A tryptophan on a helix, flanked by strand and loop residues, marks the site that this nanobody (VHH) addresses on a gamma-butyrobetaine hydroxylase-like N-terminal domain-containing protein from Pseudomonadota. Nothing here is measured: structures and binding effects are all computed predictions.

Target sequence: MCPDKPYEPWPDNIIYEASDRLLVIKFNSGEEFNLPAEYLRVESPSAEVMGHNGKKNIVYGRKFVGITNIEEVGNYAVRLIFDDLHDTGIYTWERLYELGQGYSENWKRYISELDKKGLSREP

Starting nanobody: DVQLVESGGGLVQAGGSLRLSCAASGFIFRFRVMYWGRQAPGKGREWVSFITGDSSRTAYASSVKGRFTISRDNAKNTLYLQMNNLKPEDTALYYCAKGFSTVPENPDSWGQGTQVTVSS

The predicted pose of the binder on its target:
Amino acid sequence: MCPDKPYEPWPDNIIYEASDRLLVIKFNSGEEFNLPAEYLRVESPSAEVMGHNGKKNIVYGRKFVGITNIEEVGNYAVRLIFDDLHDTGIYTWERLYELGQGYSENWKRYISELDKKGLSREP
Amino acid sequence: DVQLVESGGGLVQAGGSLRLSCAASGFIFRFRVMYWGRQAPGKGREWVSFITGDSSRTAYASSVKGRFTISRDNAKNTLYLQMNNLKPEDTALYYCAKGFSTVPENPDSWGQGTQVTVSS
């Protein structure tokens, strides 16, 4: 019997709804998140998105990006493969949970950054 | 290594029933959308049914709706297909598959299959 542990996010169910381009994840907390493929793409944890010197490269023009495959990485993460051929982002369960909880704030920040740079979600 | 091993196929007369099983290993079974598909001789693959990891959603091809029931036992890492009122057109190689999507044409792995033959 394990001693008391802090909450560790674990998915109970992971479904990609291709028609809506949504990754739907239900966690063991009972919370369910509907994460747009675009959002996951622009928040990708890959080195390509994080850029040099830790400065984030803003990804744009991905309004219609979809997920073409999902690969397990050990028992703690997935690698998401997008139809723009981006496939280097590995999303831990904890990271997906954080992205779910922070969706509203992260999305507002992303749109504001696009506006500041004169960039668009349109491809 | 991912392994999906189907069993329970065979020869059955029209109107009969079969129950297929798919033993799964090498991945976290309870996370995955699981599928049954089939391939009749000289035809392309046809999706049959899917079930989500927590069994909260199931779906069936129109050709089998009302006759086939998909289920899973996450404690045993096993997927099932109960097939009732079988018809000769149900004759096919039946295989299970795994993925993350409700679009079953793109599973990321599938088994070798088990043959179901329905005689008139």

Numbering is sequential along each chain, with no antibody scheme applied. Each variant changes the nanobody and is compared with the template, the best design so far.

The first variant has serine in place of Arg30 and arginine in place of Phe31, both in CDR1. Arg30 forms a salt bridge with target Asp12 and a hydrogen bond to the Pro11 backbone, while Phe31 rests against target Trp10, Pro11 and Trp93. Predicted affinity is far lower, and no reliable pose emerges. Losing a charge pair and placing a charge against nonpolar rings could both contribute.

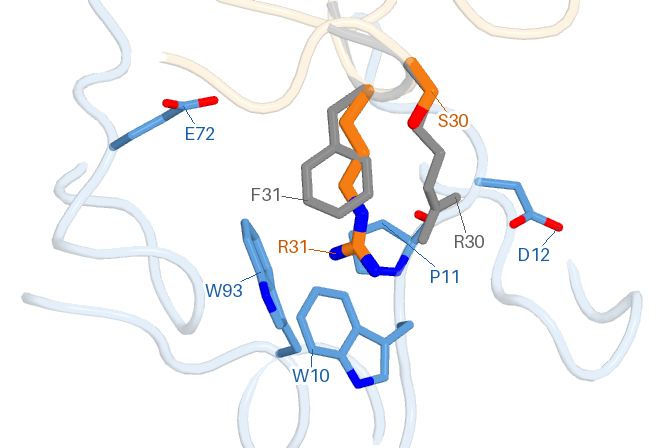
Ser30 and Arg31 are overlaid on the template's pose near target Trp10, Pro11, Asp12 and Trp93, with old side chains gray, new ones orange and target residues blue. Each close-up shows one of several predicted models, with close polar atoms joined by dashes; the text counts only contacts that most of the models share.

Valine in place of Phe27 alters a CDR1 residue that only grazes target Glu72. The change is predicted to boost binding, and this variant becomes the template. Valine is just as peripheral, while binder Phe100 shifts from target Ile14 toward Tyr16 and Asn69. These contacts do not clearly explain the gain.

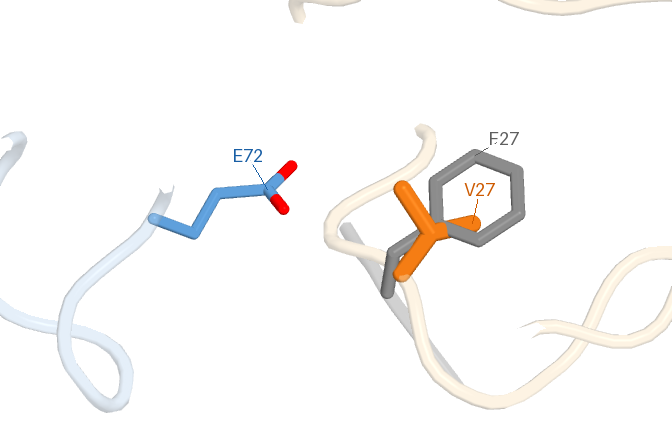
Valine in place of Phe27 is shown beside target Glu72.

Histidine in place of Arg32 in CDR1 is paired with valine in place of Thr102 in CDR3. Arg32 makes a salt bridge to target Glu72, and Thr102 brushes target Ile15 and Glu17. Predicted affinity is lower. His32 hydrogen-bonds to Glu72 without the charge pair, and Val102 makes only light contact. Binder Arg30 also loses its salt bridge, and Phe31 its backbone bond to target Ile14. Weaker polar anchoring of CDR1 is a plausible cause, though neither change is isolated.

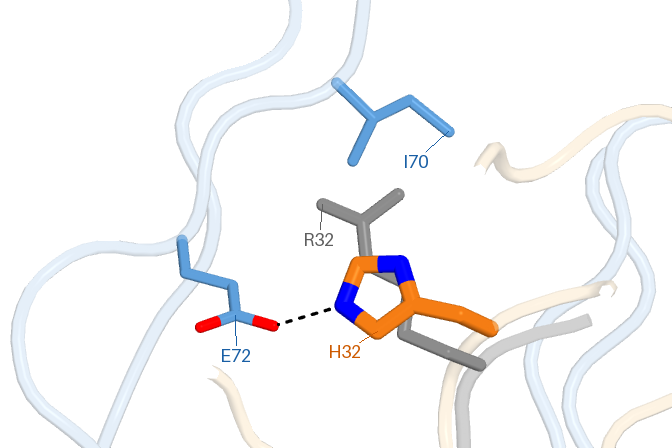
Histidine in place of Arg32 is shown with target Ile70 and Glu72.

Another variant carries phenylalanine in place of Arg32, the partner of target Glu72, and arginine in place of Phe100. In CDR3, Phe100 shares a backbone hydrogen bond with target Tyr16 and lies against Tyr16, Thr68, Asn69 and Ile70. The pair is predicted to diminish binding greatly, leaving no dependable pose. Both sites are probably mismatched, with a nonpolar ring facing an acid and a charge facing a partly nonpolar surface.

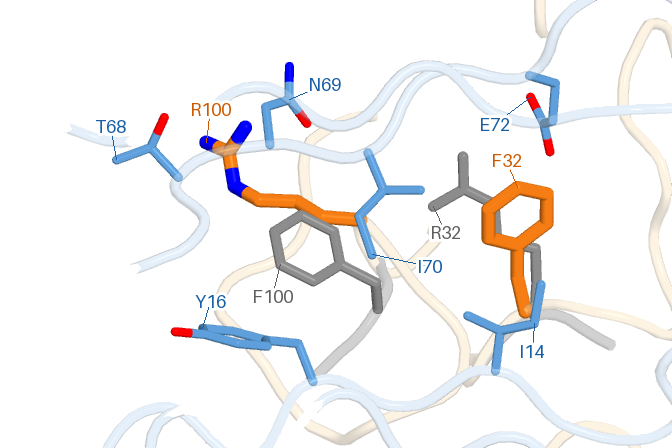
Phe32 and Arg100 are overlaid on the template's pose near target Ile14, Tyr16, Ile70 and Glu72.

Phenylalanine in place of Ser101 changes a CDR3 residue that hydrogen-bonds to the backbone of target Tyr16. Predicted affinity is much lower, and the nanobody cannot be placed with confidence. A bulky ring lacks serine's hydroxyl and may not fit so close to the target strand.

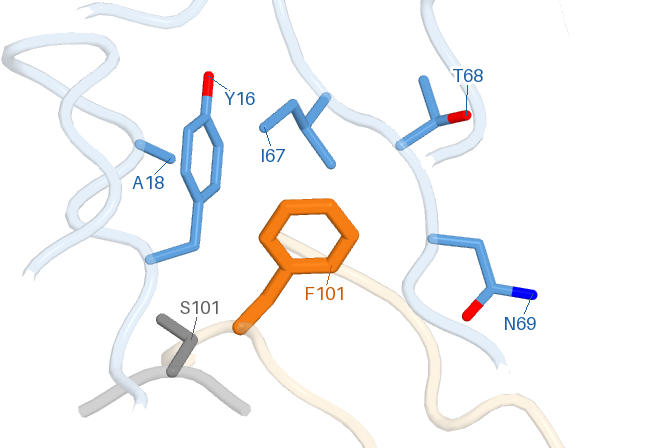
Phenylalanine in place of Ser101 is shown with target Tyr16, Ala18, Ile67, Thr68 and Asn69.

Next comes isoleucine in place of Phe31, which contacts target Pro11 through Ile14 as well as Trp93, and pairs its backbone with that of Ile14. Predicted affinity is higher, and the change is carried forward. Ile31 keeps the backbone bond and the contacts with Pro11, Ile14 and Trp93. Binder Ile28 now reaches Trp93 and gains a backbone hydrogen bond to target Glu72, while Phe100 returns to Ile14. A more compact hydrophobic side chain may let CDR1 settle better.

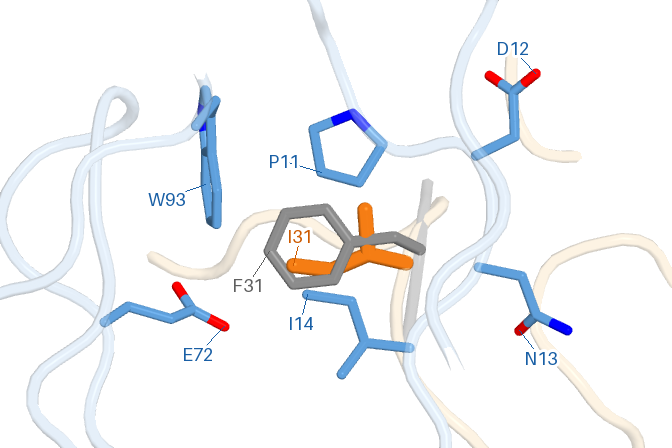
Isoleucine in place of Phe31 is shown with target Pro11, Ile14 and Trp93.

Glutamate in place of Ile28 accompanies methionine in place of Phe100. In CDR1, Ile28 touches target Glu72, Asn75 and Trp93, while Phe100 covers target Ile14 and Ile70. Together the changes are predicted to diminish binding sharply. Glu28 retains only contact with Glu72, without the backbone bond, and Met100 leaves Ile14 to lie along target residues 67 to 70. Binder Asp54 also loses a hydrogen bond to target Asn13. Either the neighboring acids or the missing ring could be responsible.

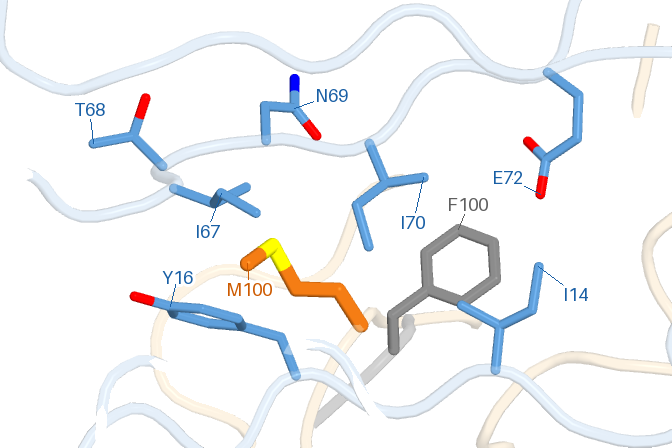
Methionine in place of Phe100 is shown with target Ile14, Tyr16 and Ile67 through Ile70.

Phenylalanine in place of Val27 restores the starting residue, and comes with isoleucine in place of Thr52 in CDR2. Val27 scarcely meets target Glu72, and Thr52 sits against target Ile15. This variant has higher predicted affinity and becomes the template. Phe27 stays peripheral, whereas Ile52 spans target Asn13 and Ile15, and binder Asp54 adds a backbone hydrogen bond to Asn13. Binder Ile28 and Thr102 lose contact with target Trp93 and Ile15, respectively. Fuller coverage of the strand by CDR2 is the likely benefit, although Ile52 is not introduced alone.

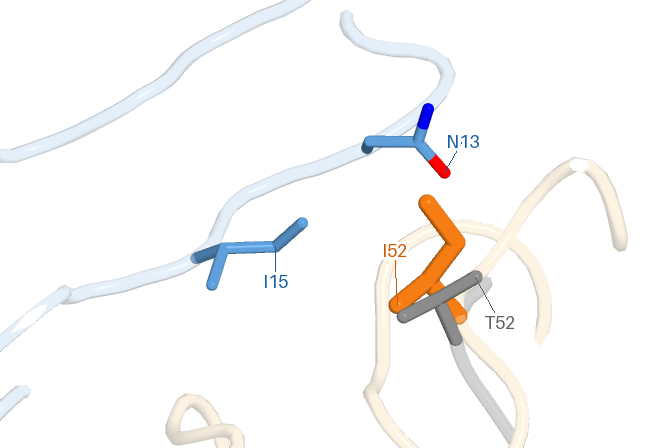
Isoleucine in place of Thr52 is shown with target Asn13 and Ile15.

Leucine in place of Ile52 moves the branch point of the side chain lying over target Asn13 and Ile15. Predicted affinity is about the same, so the template keeps isoleucine. Leu52 contacts only Ile15, suggesting that either aliphatic shape covers this nonpolar residue adequately.

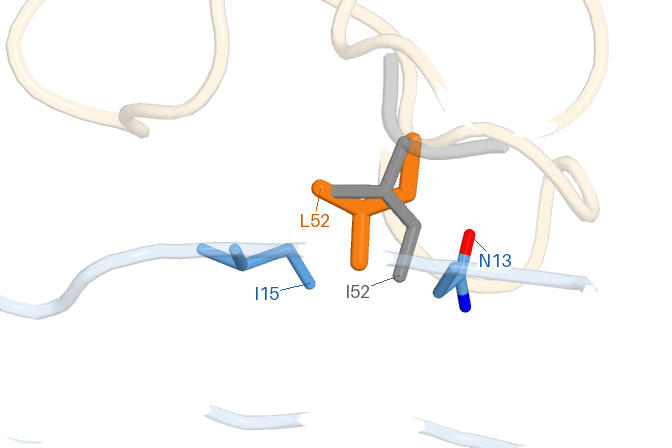
Leucine in place of Ile52 is shown with target Asn13 and Ile15.

Methionine in place of Arg30 is combined with phenylalanine in place of Thr102. Arg30 engages target Trp10, Asp12 and the Pro11 backbone, and Thr102 hydrogen-bonds to target Glu17. A large drop in predicted affinity follows. Met30 keeps only Trp10, and Phe102 trades the hydrogen bond for contact with target Ile15. Binder Gly53 and Asp54 lose their backbone bonds to target Asn13, so the cost may partly reflect displacement of CDR2.

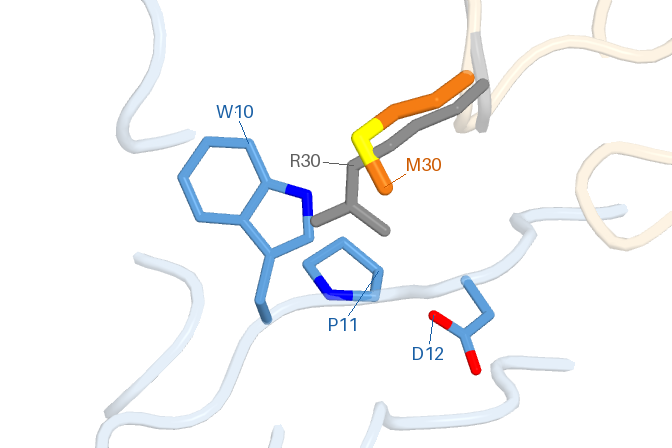
Methionine in place of Arg30, from the paired change, is shown with target Trp10, Pro11 and Asp12.

Methionine in place of Arg30 then appears alone, removing the same polar links to target Pro11 and Asp12. Predicted binding is essentially unchanged, and the template stands. Met30 still leans on target Trp10. The salt bridge therefore seems dispensable, which points to Phe102 as the main liability in the preceding variant.

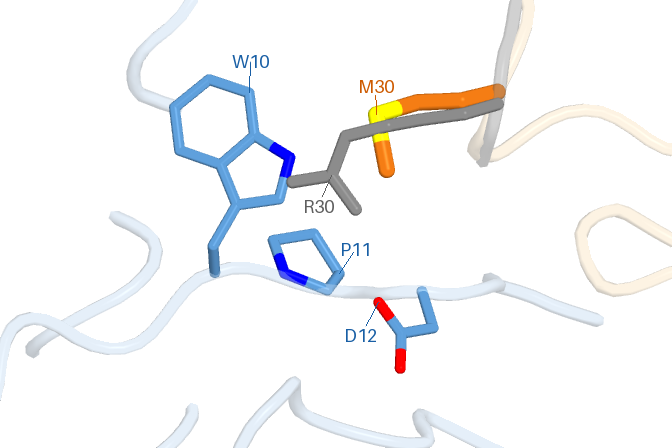
Methionine in place of Arg30 is shown with target Trp10, Pro11 and Asp12.

Leucine in place of Phe100 removes the ring that covers target Ile14 and Ile70. This is predicted to diminish binding. Leu100 preserves the backbone bond to target Tyr16 and touches Thr68, Asn69 and Ile70, but misses Ile14. Binder Ile28 loses its backbone bond and Arg30 its salt bridge, although other contacts form nearby. The broader ring probably bridges the target isoleucines better.

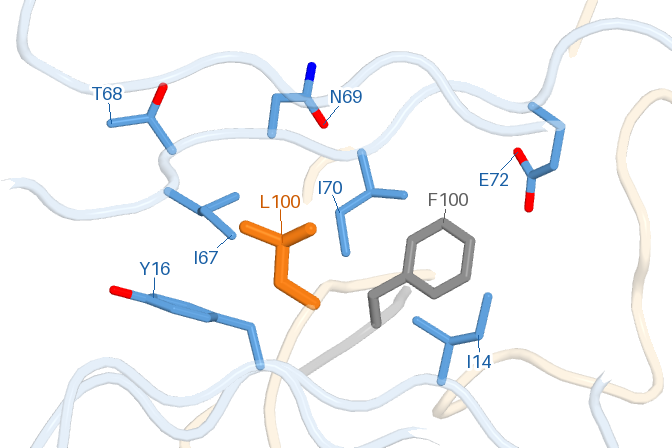
Leucine in place of Phe100 is shown with target Ile14, Tyr16, Thr68, Asn69 and Ile70.

Tyrosine in place of Ile28 comes with glutamate in place of Ile52. The former isoleucine adjoins target Glu72 and Asn75, the latter target Asn13 and Ile15. Predicted affinity is far lower. Tyr28 turns toward target Trp10 and Trp93, while Glu52 hydrogen-bonds to Asn13 but lies close to target Glu17. Repulsion between these acids may contribute, as may the lost backbone bond from binder Asp54 to Asn13.

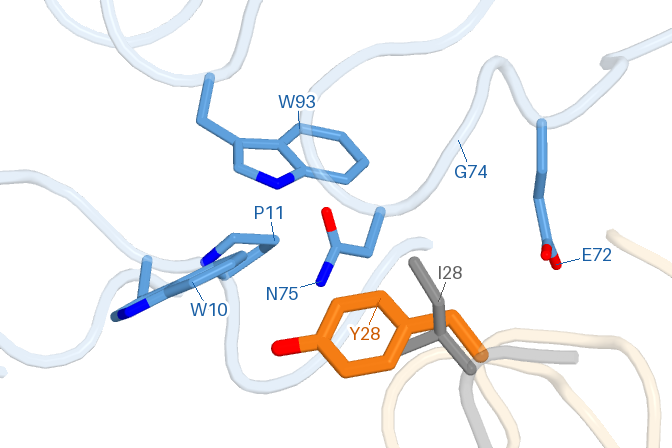
Tyrosine in place of Ile28, from the paired change, is shown with target Trp10, Glu72, Asn75 and Trp93.

Valine in place of Ile31 and lysine in place of Arg32 shorten adjacent CDR1 side chains. Ile31 nestles against target Pro11, Ile14 and Trp93, and Arg32 pairs with target Glu72. The combination is predicted to diminish binding severely. Val31 no longer reaches Trp93, while Lys32 maintains the salt bridge. Incomplete filling of the nonpolar patch is a likely cause, but lysine may also be a poorer partner for Glu72.

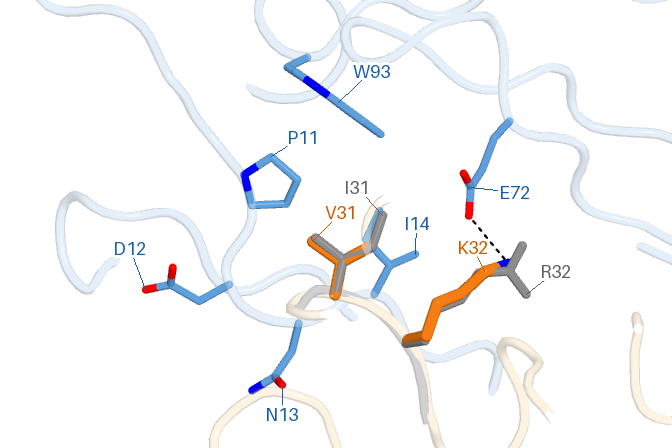
Valine in place of Ile31 and lysine in place of Arg32 are shown with target Pro11, Ile14, Glu72 and Trp93.

Tyrosine in place of Ile52 brings an aromatic ring to the position over target Asn13 and Ile15. Predicted affinity is lower. Tyr52 retains both contacts, but binder Asp54 loses its hydrogen bonds to Asn13, suggesting that the larger side chain pushes part of CDR2 out of position.

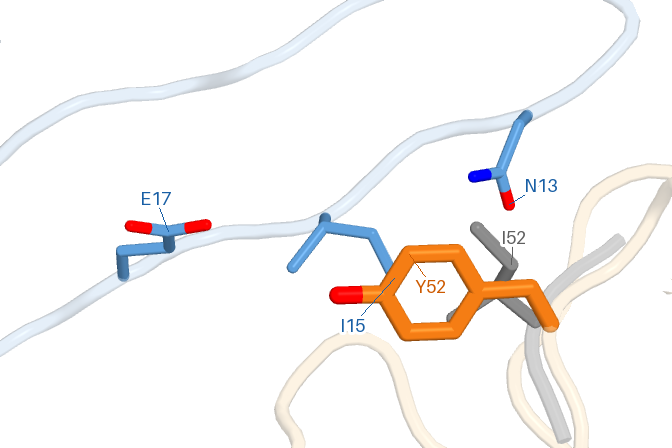
Tyrosine in place of Ile52 is shown with target Asn13, Ile15 and Glu17.

Tyrosine in place of Ile28, as a single change, replaces the residue lying against target Glu72 and Asn75. It is predicted to diminish binding. Tyr28 keeps the backbone bond to Glu72, hydrogen-bonds to target Trp10 and contacts Trp93, but leaves Asn75. Binder Arg30 loses its hold on target Trp10 and Pro11. The new contacts apparently fail to repay those displaced. The loss is smaller than with Glu52 included, implying that the acid carries its own cost.

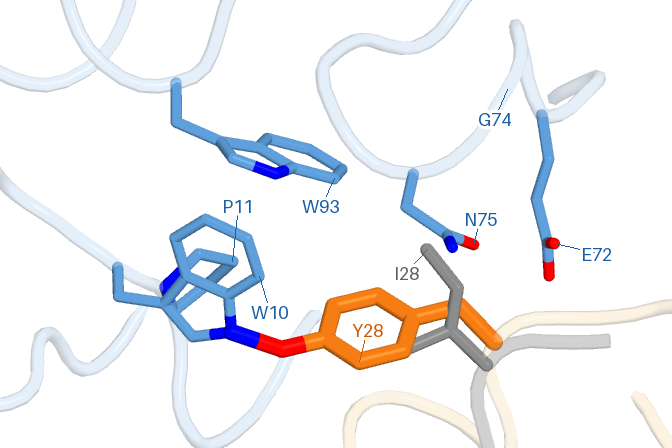
Tyrosine in place of Ile28 is shown with target Trp10, Pro11, Glu72, Asn75 and Trp93.

The best design overall has isoleucine in place of both Phe31 and Thr52, with position 27 back at phenylalanine. Its interface is modelled with confidence, and its predicted affinity is far higher than that of the starting nanobody.

Final sequence: DVQLVESGGGLVQAGGSLRLSCAASGFIFRIRVMYWGRQAPGKGREWVSFIIGDSSRTAYASSVKGRFTISRDNAKNTLYLQMNNLKPEDTALYYCAKGFSTVPENPDSWGQGTQVTVSS

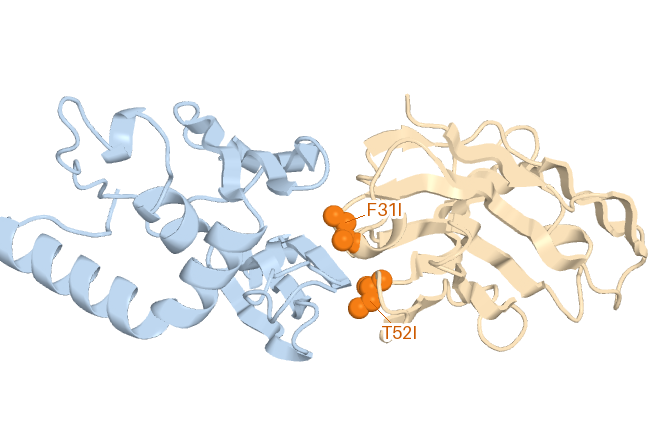
The final complex shows the target in pale blue and the nanobody in pale orange, with the changed side chains Ile31 and Ile52 as orange spheres.

Against this target, the predictions favor a binder that hydrogen-bonds along the Asn13 to Tyr16 strand through its backbone at positions 31, 53, 54 and 100, with closely fitted hydrophobic side chains alongside. They prefer isoleucine at 31 for target Pro11, Ile14 and Trp93, isoleucine or leucine at 52 for Ile15, phenylalanine at 100 for Ile14 and Ile70, and isoleucine at 28 beside Glu72 and Asn75. Small polar residues suit binder positions 101 and 102, and arginine at 32 suits target Glu72, although 32 and 102 are varied only in paired changes. Binder Asp54 and Arg57 form untested salt bridges with target Lys26 and Glu17, whereas position 30 tolerates methionine. The predictions disfavor aromatic bulk at 28, 52, 101 and probably 102. On the evidence of paired changes, they also disfavor shortening 31 and 32 together, or placing charges at the hydrophobic positions 28, 31, 52 and 100.